Designing a minibinder against bacterial single-stranded DNA-binding protein

The target is a bacterial single-stranded DNA-binding protein, which coats and protects exposed DNA strands. The site is a stretch of beta strands and adjoining loops, where aromatic side chains lie among arginines and lysines.

Target sequence: MAINRVTIMGNLTRDAELRKKGDATSVLTFGLAINEKKKDSETGEYVDAPVFVDCALFGARAEALAPYLTKGKKVSVDGRLRYHSWMKNDEKRHALSVLVTDIEFADSKGAGKDTVSAQGQSTEPETYDADIPF

Starting binder, a helical protein of 79 residues: SMLRRIAEDFLFFLYMHDDPDEAVSAVKQYVEEVYSVRALRMLLRIVRAFYLDEEDPKGKRAFREMRKIILRRIRKLQQ

In silico complex, binder last:
């Protein structure tokens, strides 16, 4: 049994993008900027050193949240890491992304809490029925 | 479940690459990690659904290439 869990909080770097093709499960993709600081070795001062993470959320939650996940929104995300690699112009590229299992708006003081639909029911992808021949 | 995870991984790879050629290469790398013929047949169904819905010729060619990659993997596993 392996442990693969990520819990992060950050601001959306762009409006989330909802994608759906045919009967396939909807996917909401977005990026997060995690606000971290590091000490500048020359000055001793802490400077911004944000960490950027790409995320994907599947299913009914993705469809419900898409209108509210706009650039700058602050969210907390629980999920798992997914490594992937590909070729671009004959160069191998790779990334770690987060497959989201739970997401909540992180309320900023005085801004009001975004009450997203309580309909957080899980929707399984219909496209993975194992017994269907191609 | 294992099949659900494979399907979600595959959909993730399809959606994270806007360039069809990059998506094909991501699929090629991922399919080498799949050892279940049942899972590979499920992936063929997903690719077919995307192919039928895709209107752009470059995208259609990419899905045909993904089908070839998955079929080749199945043949290798069945030797």
């Amino acid at each position: 049994m392996a442990i693969n869990r990520v819990t992060i909080m950050g601001n959306l770097t762009r409006d989330a993008e909802l994608r759906k093709k045919g009967d396939a499960t909807s996917v909401l993709t977005f990026g997060l900027a995690i606000n971290e600081k590091k000490k500048d070795s020359e000055t001793g001062e802490y400077v911004d050193a944000p960490v950027f993470v790409d995320c994907a959320l599947f299913g009914a939650r993705a469809e419900a949240l898409a209108p509210y996940l706009t650039k700058g929104k602050k969210v907390s995300v629980d999920g798992r890491l997914r490594y992937h690699s590909w070729m671009k112009n004959d160069e191998k590229r790779h990334a770690l992304s987060v497959l989201v299992t739970d997401i909540e708006f992180a309320d900023s003081k005085g801004a009001g809490k975004d009450t997203v639909s309580a309909q957080g029911q899980s929707t399984e992808p219909e496209t993975y029925d194992a017994d269907i021949p191609f | 479940s294992m099949l659900r995870r494979i399907a979600e991984d595959f959909l993730f790879f399809l959606y994270m690459h806007d360039d069809p050629d990059e998506a094909v290469s991501a699929v090629k790398q991922y399919v080498e990690e799949v050892y279940s013929v049942r899972a590979l047949r499920m992936l063929l169904r997903i690719v077919r659904a995307f192919y039928l819905d895709e209107e752009d010729p470059k995208g259609k060619r990419a899905f045909r290439e993904m089908r070839k990659i998955i079929l080749r993997r199945i043949r290798k596993l069945q030797q």

All structures and outcomes here are computed predictions, untested by experiment. Each round makes substitutions in the baseline, meaning the best binder so far.

Round 1 changes alanine 26 to leucine and tyrosine 30 to threonine in helix 2. Ala26 grazes target Ser85 and Trp86, while Tyr30 rests on target Arg82. The pair likely makes a looser binder than the baseline. Leu26 only skims Ser85, Thr30 makes no lasting contact, and the binder shifts position, perhaps to accommodate the larger leucine.

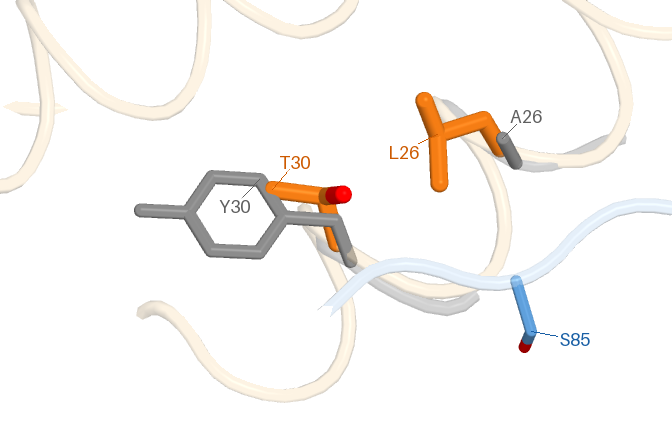
Alanine 26 to leucine and tyrosine 30 to threonine near target Ser85, with the old binder overlaid on the new pose, old side chains gray, new ones orange and target residues blue. Dashes in these pictures mark polar contacts in a single prediction; only those that persist from model to model count as bonds in the text.

Round 2 changes leucine 11 to proline in helix 1, where the leucine brushes target Ala24, Thr25 and Phe58. In the model, this appears to compromise binding. Pro11 sits against Phe58, but binder Phe12 and Phe13 lose target Leu99 and Arg82, respectively. Proline cannot donate a backbone hydrogen bond and probably distorts the helix.

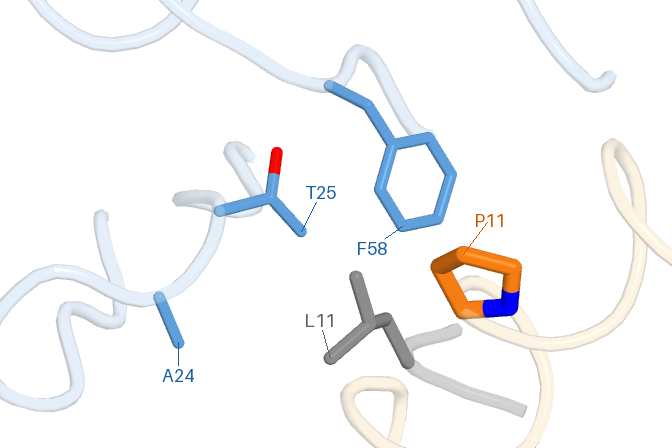
Leucine 11 to proline, with target Ala24, Thr25 and Phe58.

Round 3 changes phenylalanine 13 to tyrosine and glutamate 33 to arginine. Phe13 lies against target Arg82 and His84, and Glu33, in helix 2, forms a salt bridge with that arginine. The predicted result is a loss of binding. Tyr13 hydrogen-bonds to the backbone of target Tyr83, but the bridge disappears. Repulsion between Arg33 and target Arg82 may contribute.

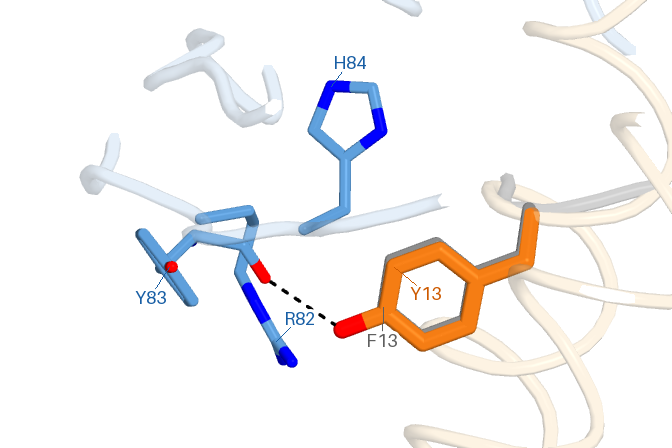
Phenylalanine 13 to tyrosine, with target Arg82, Tyr83 and His84.

Round 4 changes phenylalanine 13 to isoleucine and methionine 16 to threonine in helix 1. Phe13 meets target Arg82 and His84, while Met16 grazes target Thr29 and His84. Engagement with the target likely intensifies greatly, and this becomes the baseline. Ile13 keeps His84, Thr16 makes only light contact, and binder Arg5 and Tyr15 gain hydrogen bonds to target Arg80 and Thr25, respectively. Smaller side chains may let the helix settle better, though neither substitution can be credited alone.

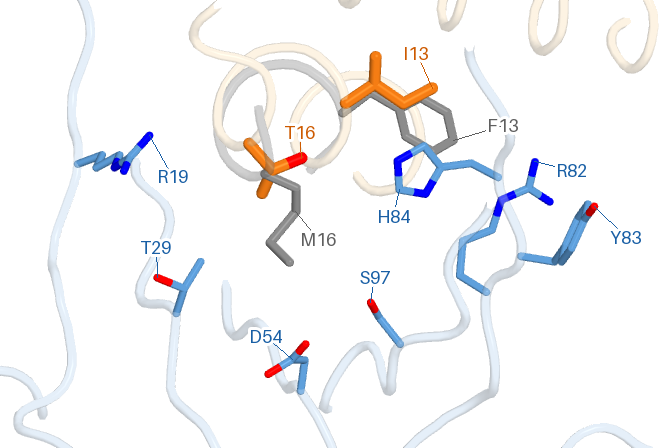
Phenylalanine 13 to isoleucine and methionine 16 to threonine, with target residues including Arg19, Thr29, Arg82 and His84.

Round 5 changes aspartate 53 to alanine in helix 3. Asp53 forms a salt bridge with target Lys21 and a hydrogen bond to the backbone of target Gly22. The variant is predicted to engage the target more tightly than the baseline, and replaces it. Ala53 simply rests against Lys21. Binder Glu54 already pairs with that lysine, so the aspartate may not have repaid the cost of shedding its water.

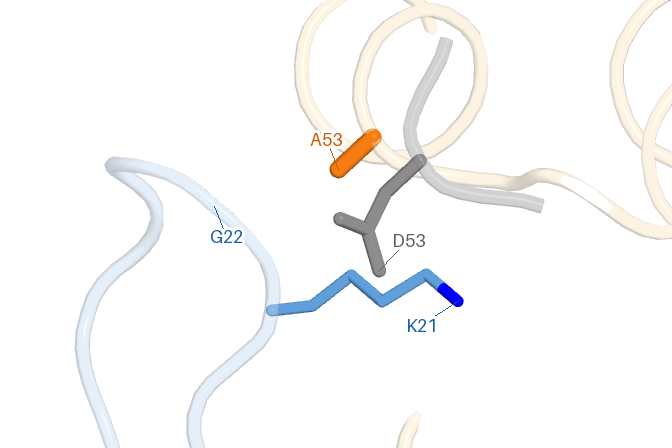
Aspartate 53 to alanine, with target Lys21 and Gly22.

Round 6 changes tyrosine 30 to tryptophan and leucine 44 to valine. Tyr30 leans on target Arg82, while Leu44, in helix 3, has no regular target partner. The result is likely a looser binder. Trp30 hardly reaches Arg82. The bigger ring may fit poorly, or valine may destabilize its helix.

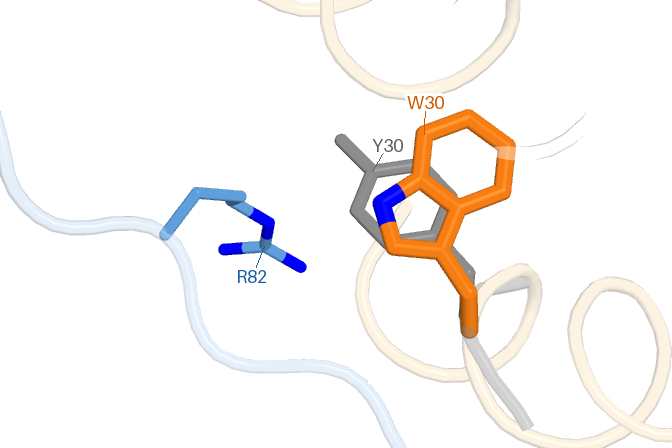
Tyrosine 30 to tryptophan, with target Arg82.

Round 7 changes threonine 16 to lysine, at a position that brushes target Thr29. The modelled effect on binding appears neutral, so threonine stays. Lys16 reaches target His84 and Trp86, but the cost of ordering a flexible side chain may cancel the benefit.

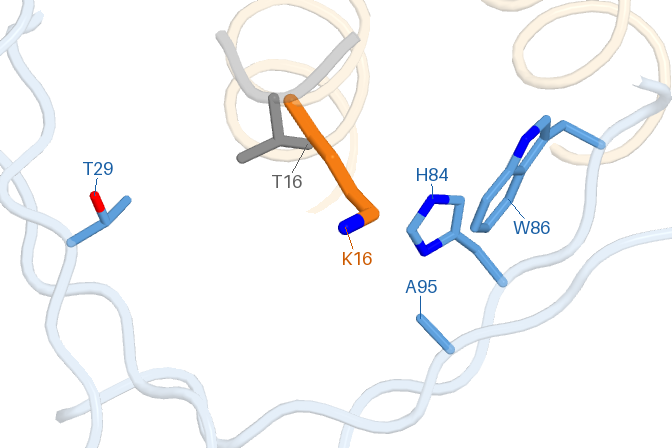
Threonine 16 to lysine, with target Thr29, His84, Trp86 and Ala95.

Round 8 changes aspartate 9 to glutamine and isoleucine 13 to lysine in helix 1. Asp9 forms salt bridges with target Arg80 and Arg82, and Ile13 touches target His84. The prediction is a loss of binding. Gln9 hydrogen-bonds to Arg82 and Lys13 to His84, but these bonds probably cannot offset removing an acid and adding a base near the arginines.

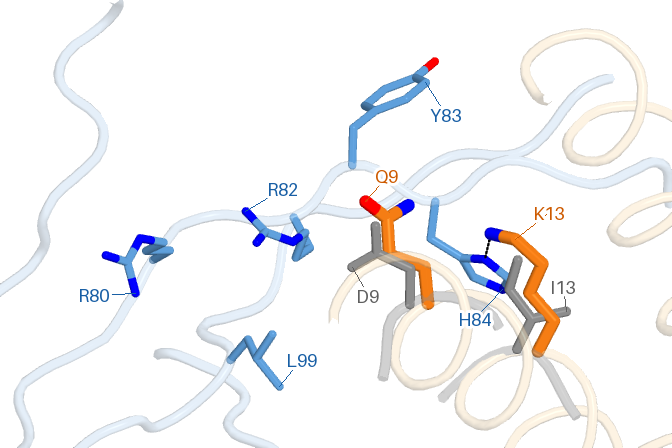
Aspartate 9 to glutamine and isoleucine 13 to lysine, with target Arg80, Arg82 and His84.

Round 9 changes glutamate 22 to tryptophan in helix 2 and arginine 64 to methionine in helix 4. Glu22 hydrogen-bonds to target Trp86 and touches target Lys88, while Arg64 lies on target Phe134. Engagement likely fades. Trp22 meets target Met87 and Lys92 instead, Met64 loses its hold, and the binder moves. That movement may explain why binder Ile13 and Tyr15 also shed contacts.

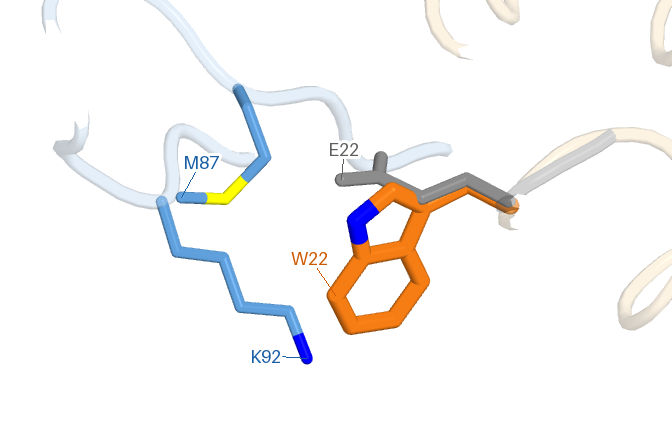
Glutamate 22 to tryptophan, with target Met87 and Lys92 and the old binder overlaid on the new pose.

Round 10 changes glutamate 22 to valine and glutamate 54 to glutamine. Glu22 contacts target Trp86 and Lys88, and Glu54, in a loop, pairs with target Lys21. This binder is expected to engage far less tightly than the baseline. Val22 merely grazes target Ser85, and Gln54 has no stable contact. Removing acids beside both lysines is a plausible cause.

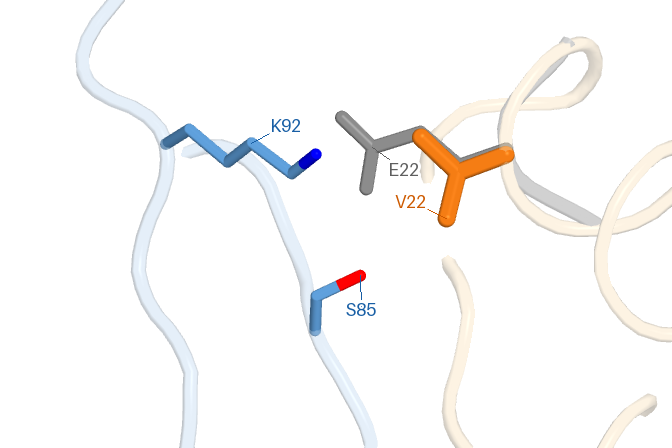
Glutamate 22 to valine, with target Ser85 and Lys92 and the old binder overlaid on the new pose.

Round 11 changes aspartate 9 to tyrosine and arginine 41 to valine. Asp9 bridges target Arg80 and Arg82, while Arg41, in helix 3, skims target Tyr128 and Ala130. Together they likely make a much looser binder. Tyr9 spreads over target Arg82, His84 and Leu99, but the aspartate's salt bridges vanish, as does the one from binder Glu8 to Arg80. Extra packing seems a poor replacement for charge here.

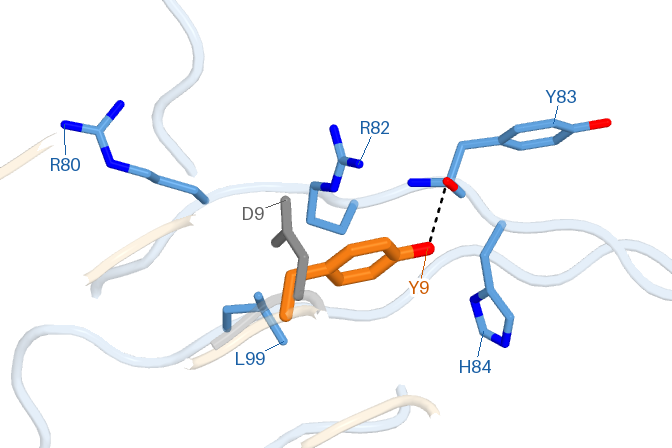
Aspartate 9 to tyrosine, with target Arg80, Arg82, Tyr83, His84 and Leu99.

Round 12 changes phenylalanine 12 to tyrosine in helix 1 and glutamine 29 to asparagine in helix 2. Phe12 nestles among target Ala56, His84, Ser97 and Leu99, while Gln29 brushes target Ser85 and Lys92. In the model, the pair appears to boost binding, and both are kept. Tyr12 preserves the packing and hydrogen-bonds to Ser97, while Asn29 bonds to the side chain and backbone of Ser85. Either could account for the gain.

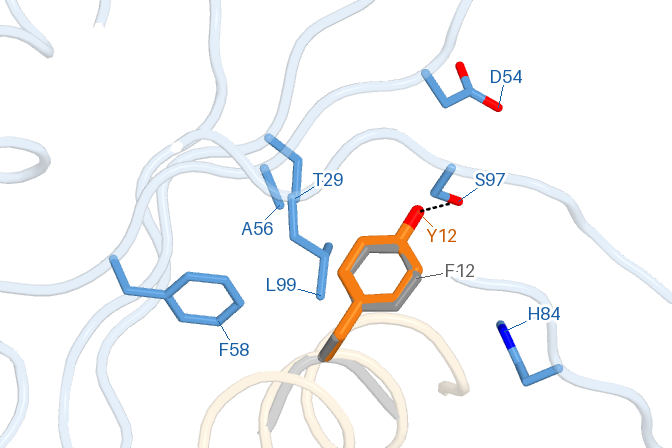
Phenylalanine 12 to tyrosine, with target residues including Ala56, His84, Ser97 and Leu99.

Round 13 changes arginine 5 to serine in helix 1. Arg5 lies against target Arg80 and bonds to it through the binder backbone. The prediction is no change in binding, so arginine stays. Ser5 keeps that bond, suggesting the side chain matters little. Binder Tyr12 loses its bond to target Ser97, and binder Tyr30 and Glu33 release target Arg82, so those contacts may be dispensable too.

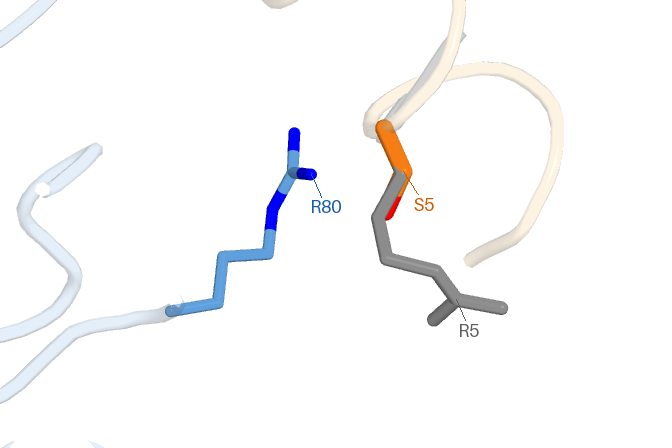
Arginine 5 to serine, with target Arg80.

Round 14 changes glutamate 22 to tryptophan and glutamate 33 to tyrosine. Glu22 sits against target Trp86 and Lys88, and Glu33 pairs with target Arg82. Engagement likely fades sharply. Trp22 keeps the same neighbors, but Tyr33 finds no lasting partner, and binder His17 loses a hydrogen bond to target His84. The loss of negative charge may again be responsible.

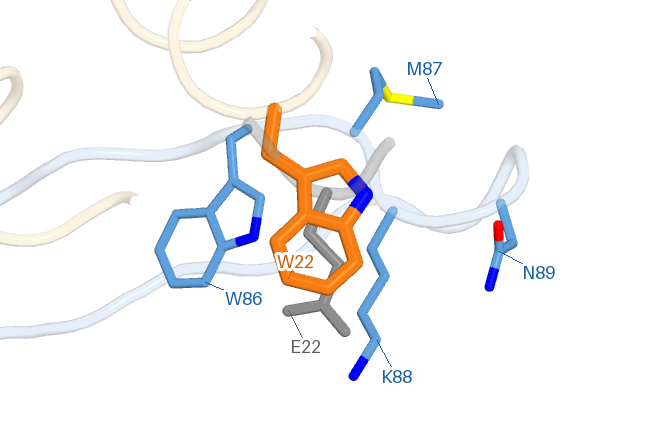
Glutamate 22 to tryptophan, with target Trp86, Met87, Lys88 and Asn89.

Round 15 changes alanine 26 to glycine and arginine 72 to glutamate. Ala26 lightly touches target His84, Ser85 and Trp86, while Arg72, in helix 4, has no consistent target contact. The variant is predicted to engage about as tightly as the baseline, which stands. Gly26 still skims the surface and Glu72 remains unengaged, so both positions seem peripheral.

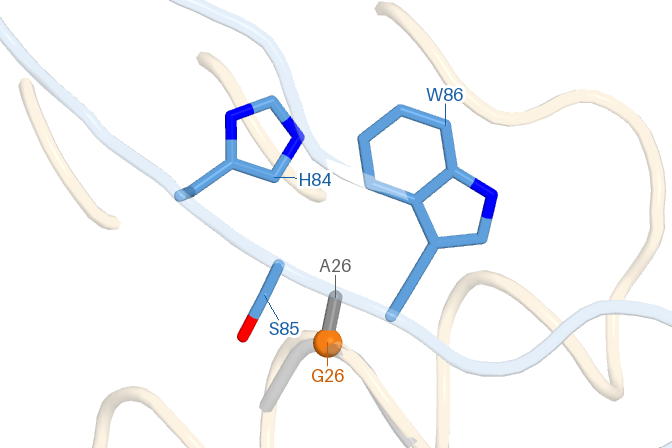
Alanine 26 to glycine, with target His84, Ser85 and Trp86.

Round 16 changes glutamate 22 to tyrosine and glutamate 54 to leucine. Glu22 adjoins target Trp86 and Lys88, and Glu54 bridges to target Lys21. This likely makes a looser binder. Both replacements keep their neighbors, but the Lys21 salt bridge goes, along with that between binder Asp18 and target Arg19. Contact without charge appears insufficient.

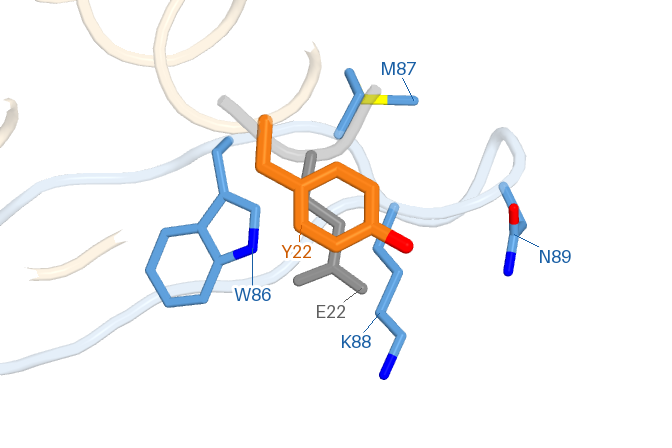
Glutamate 22 to tyrosine, with target Trp86, Met87, Lys88 and Asn89.

The best design overall comes from round 12. It carries Tyr12, Ile13, Thr16, Asn29 and Ala53, has a confidently modelled interface, and is predicted to bind far better than the start.

Final sequence: SMLRRIAEDFLYILYTHDDPDEAVSAVKNYVEEVYSVRALRMLLRIVRAFYLAEEDPKGKRAFREMRKIILRRIRKLQQ

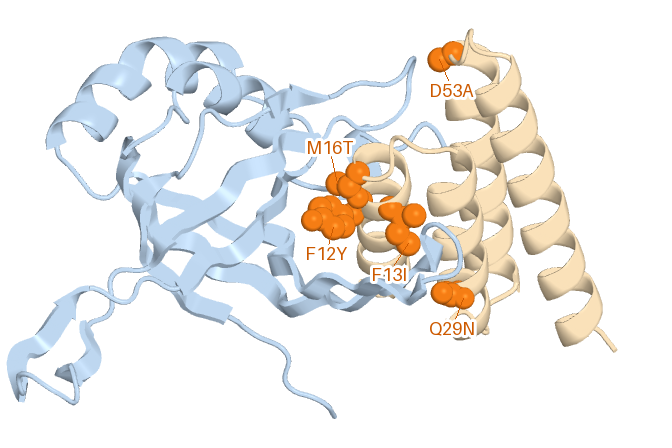
The whole final complex, with the target pale blue, the binder pale orange and side chains that differ from the start as orange spheres.

The predictions favor a binder that meets this target's positive charges with acids: Glu8 and Asp9 at target Arg80, Asp9 and Glu33 at target Arg82, Asp18 at target Arg19, Glu22 near target Lys88, and Glu54 at target Lys21. Aromatic residues supply much of the packing, with binder Tyr12 on the strands and binder Tyr15 along the loop around target Lys21. The favored combination also has compact side chains at binder positions 13 and 53, threonine or lysine at 16, and an asparagine at 29 that can bond to target Ser85.

The predictions argue against proline within helix 1, against replacing binder Tyr30 with threonine or tryptophan, and above all against giving up the acids at binder positions 9, 22, 33 and 54. Most of that evidence comes from paired substitutions, so the overall pattern is firmer than the case for any single position.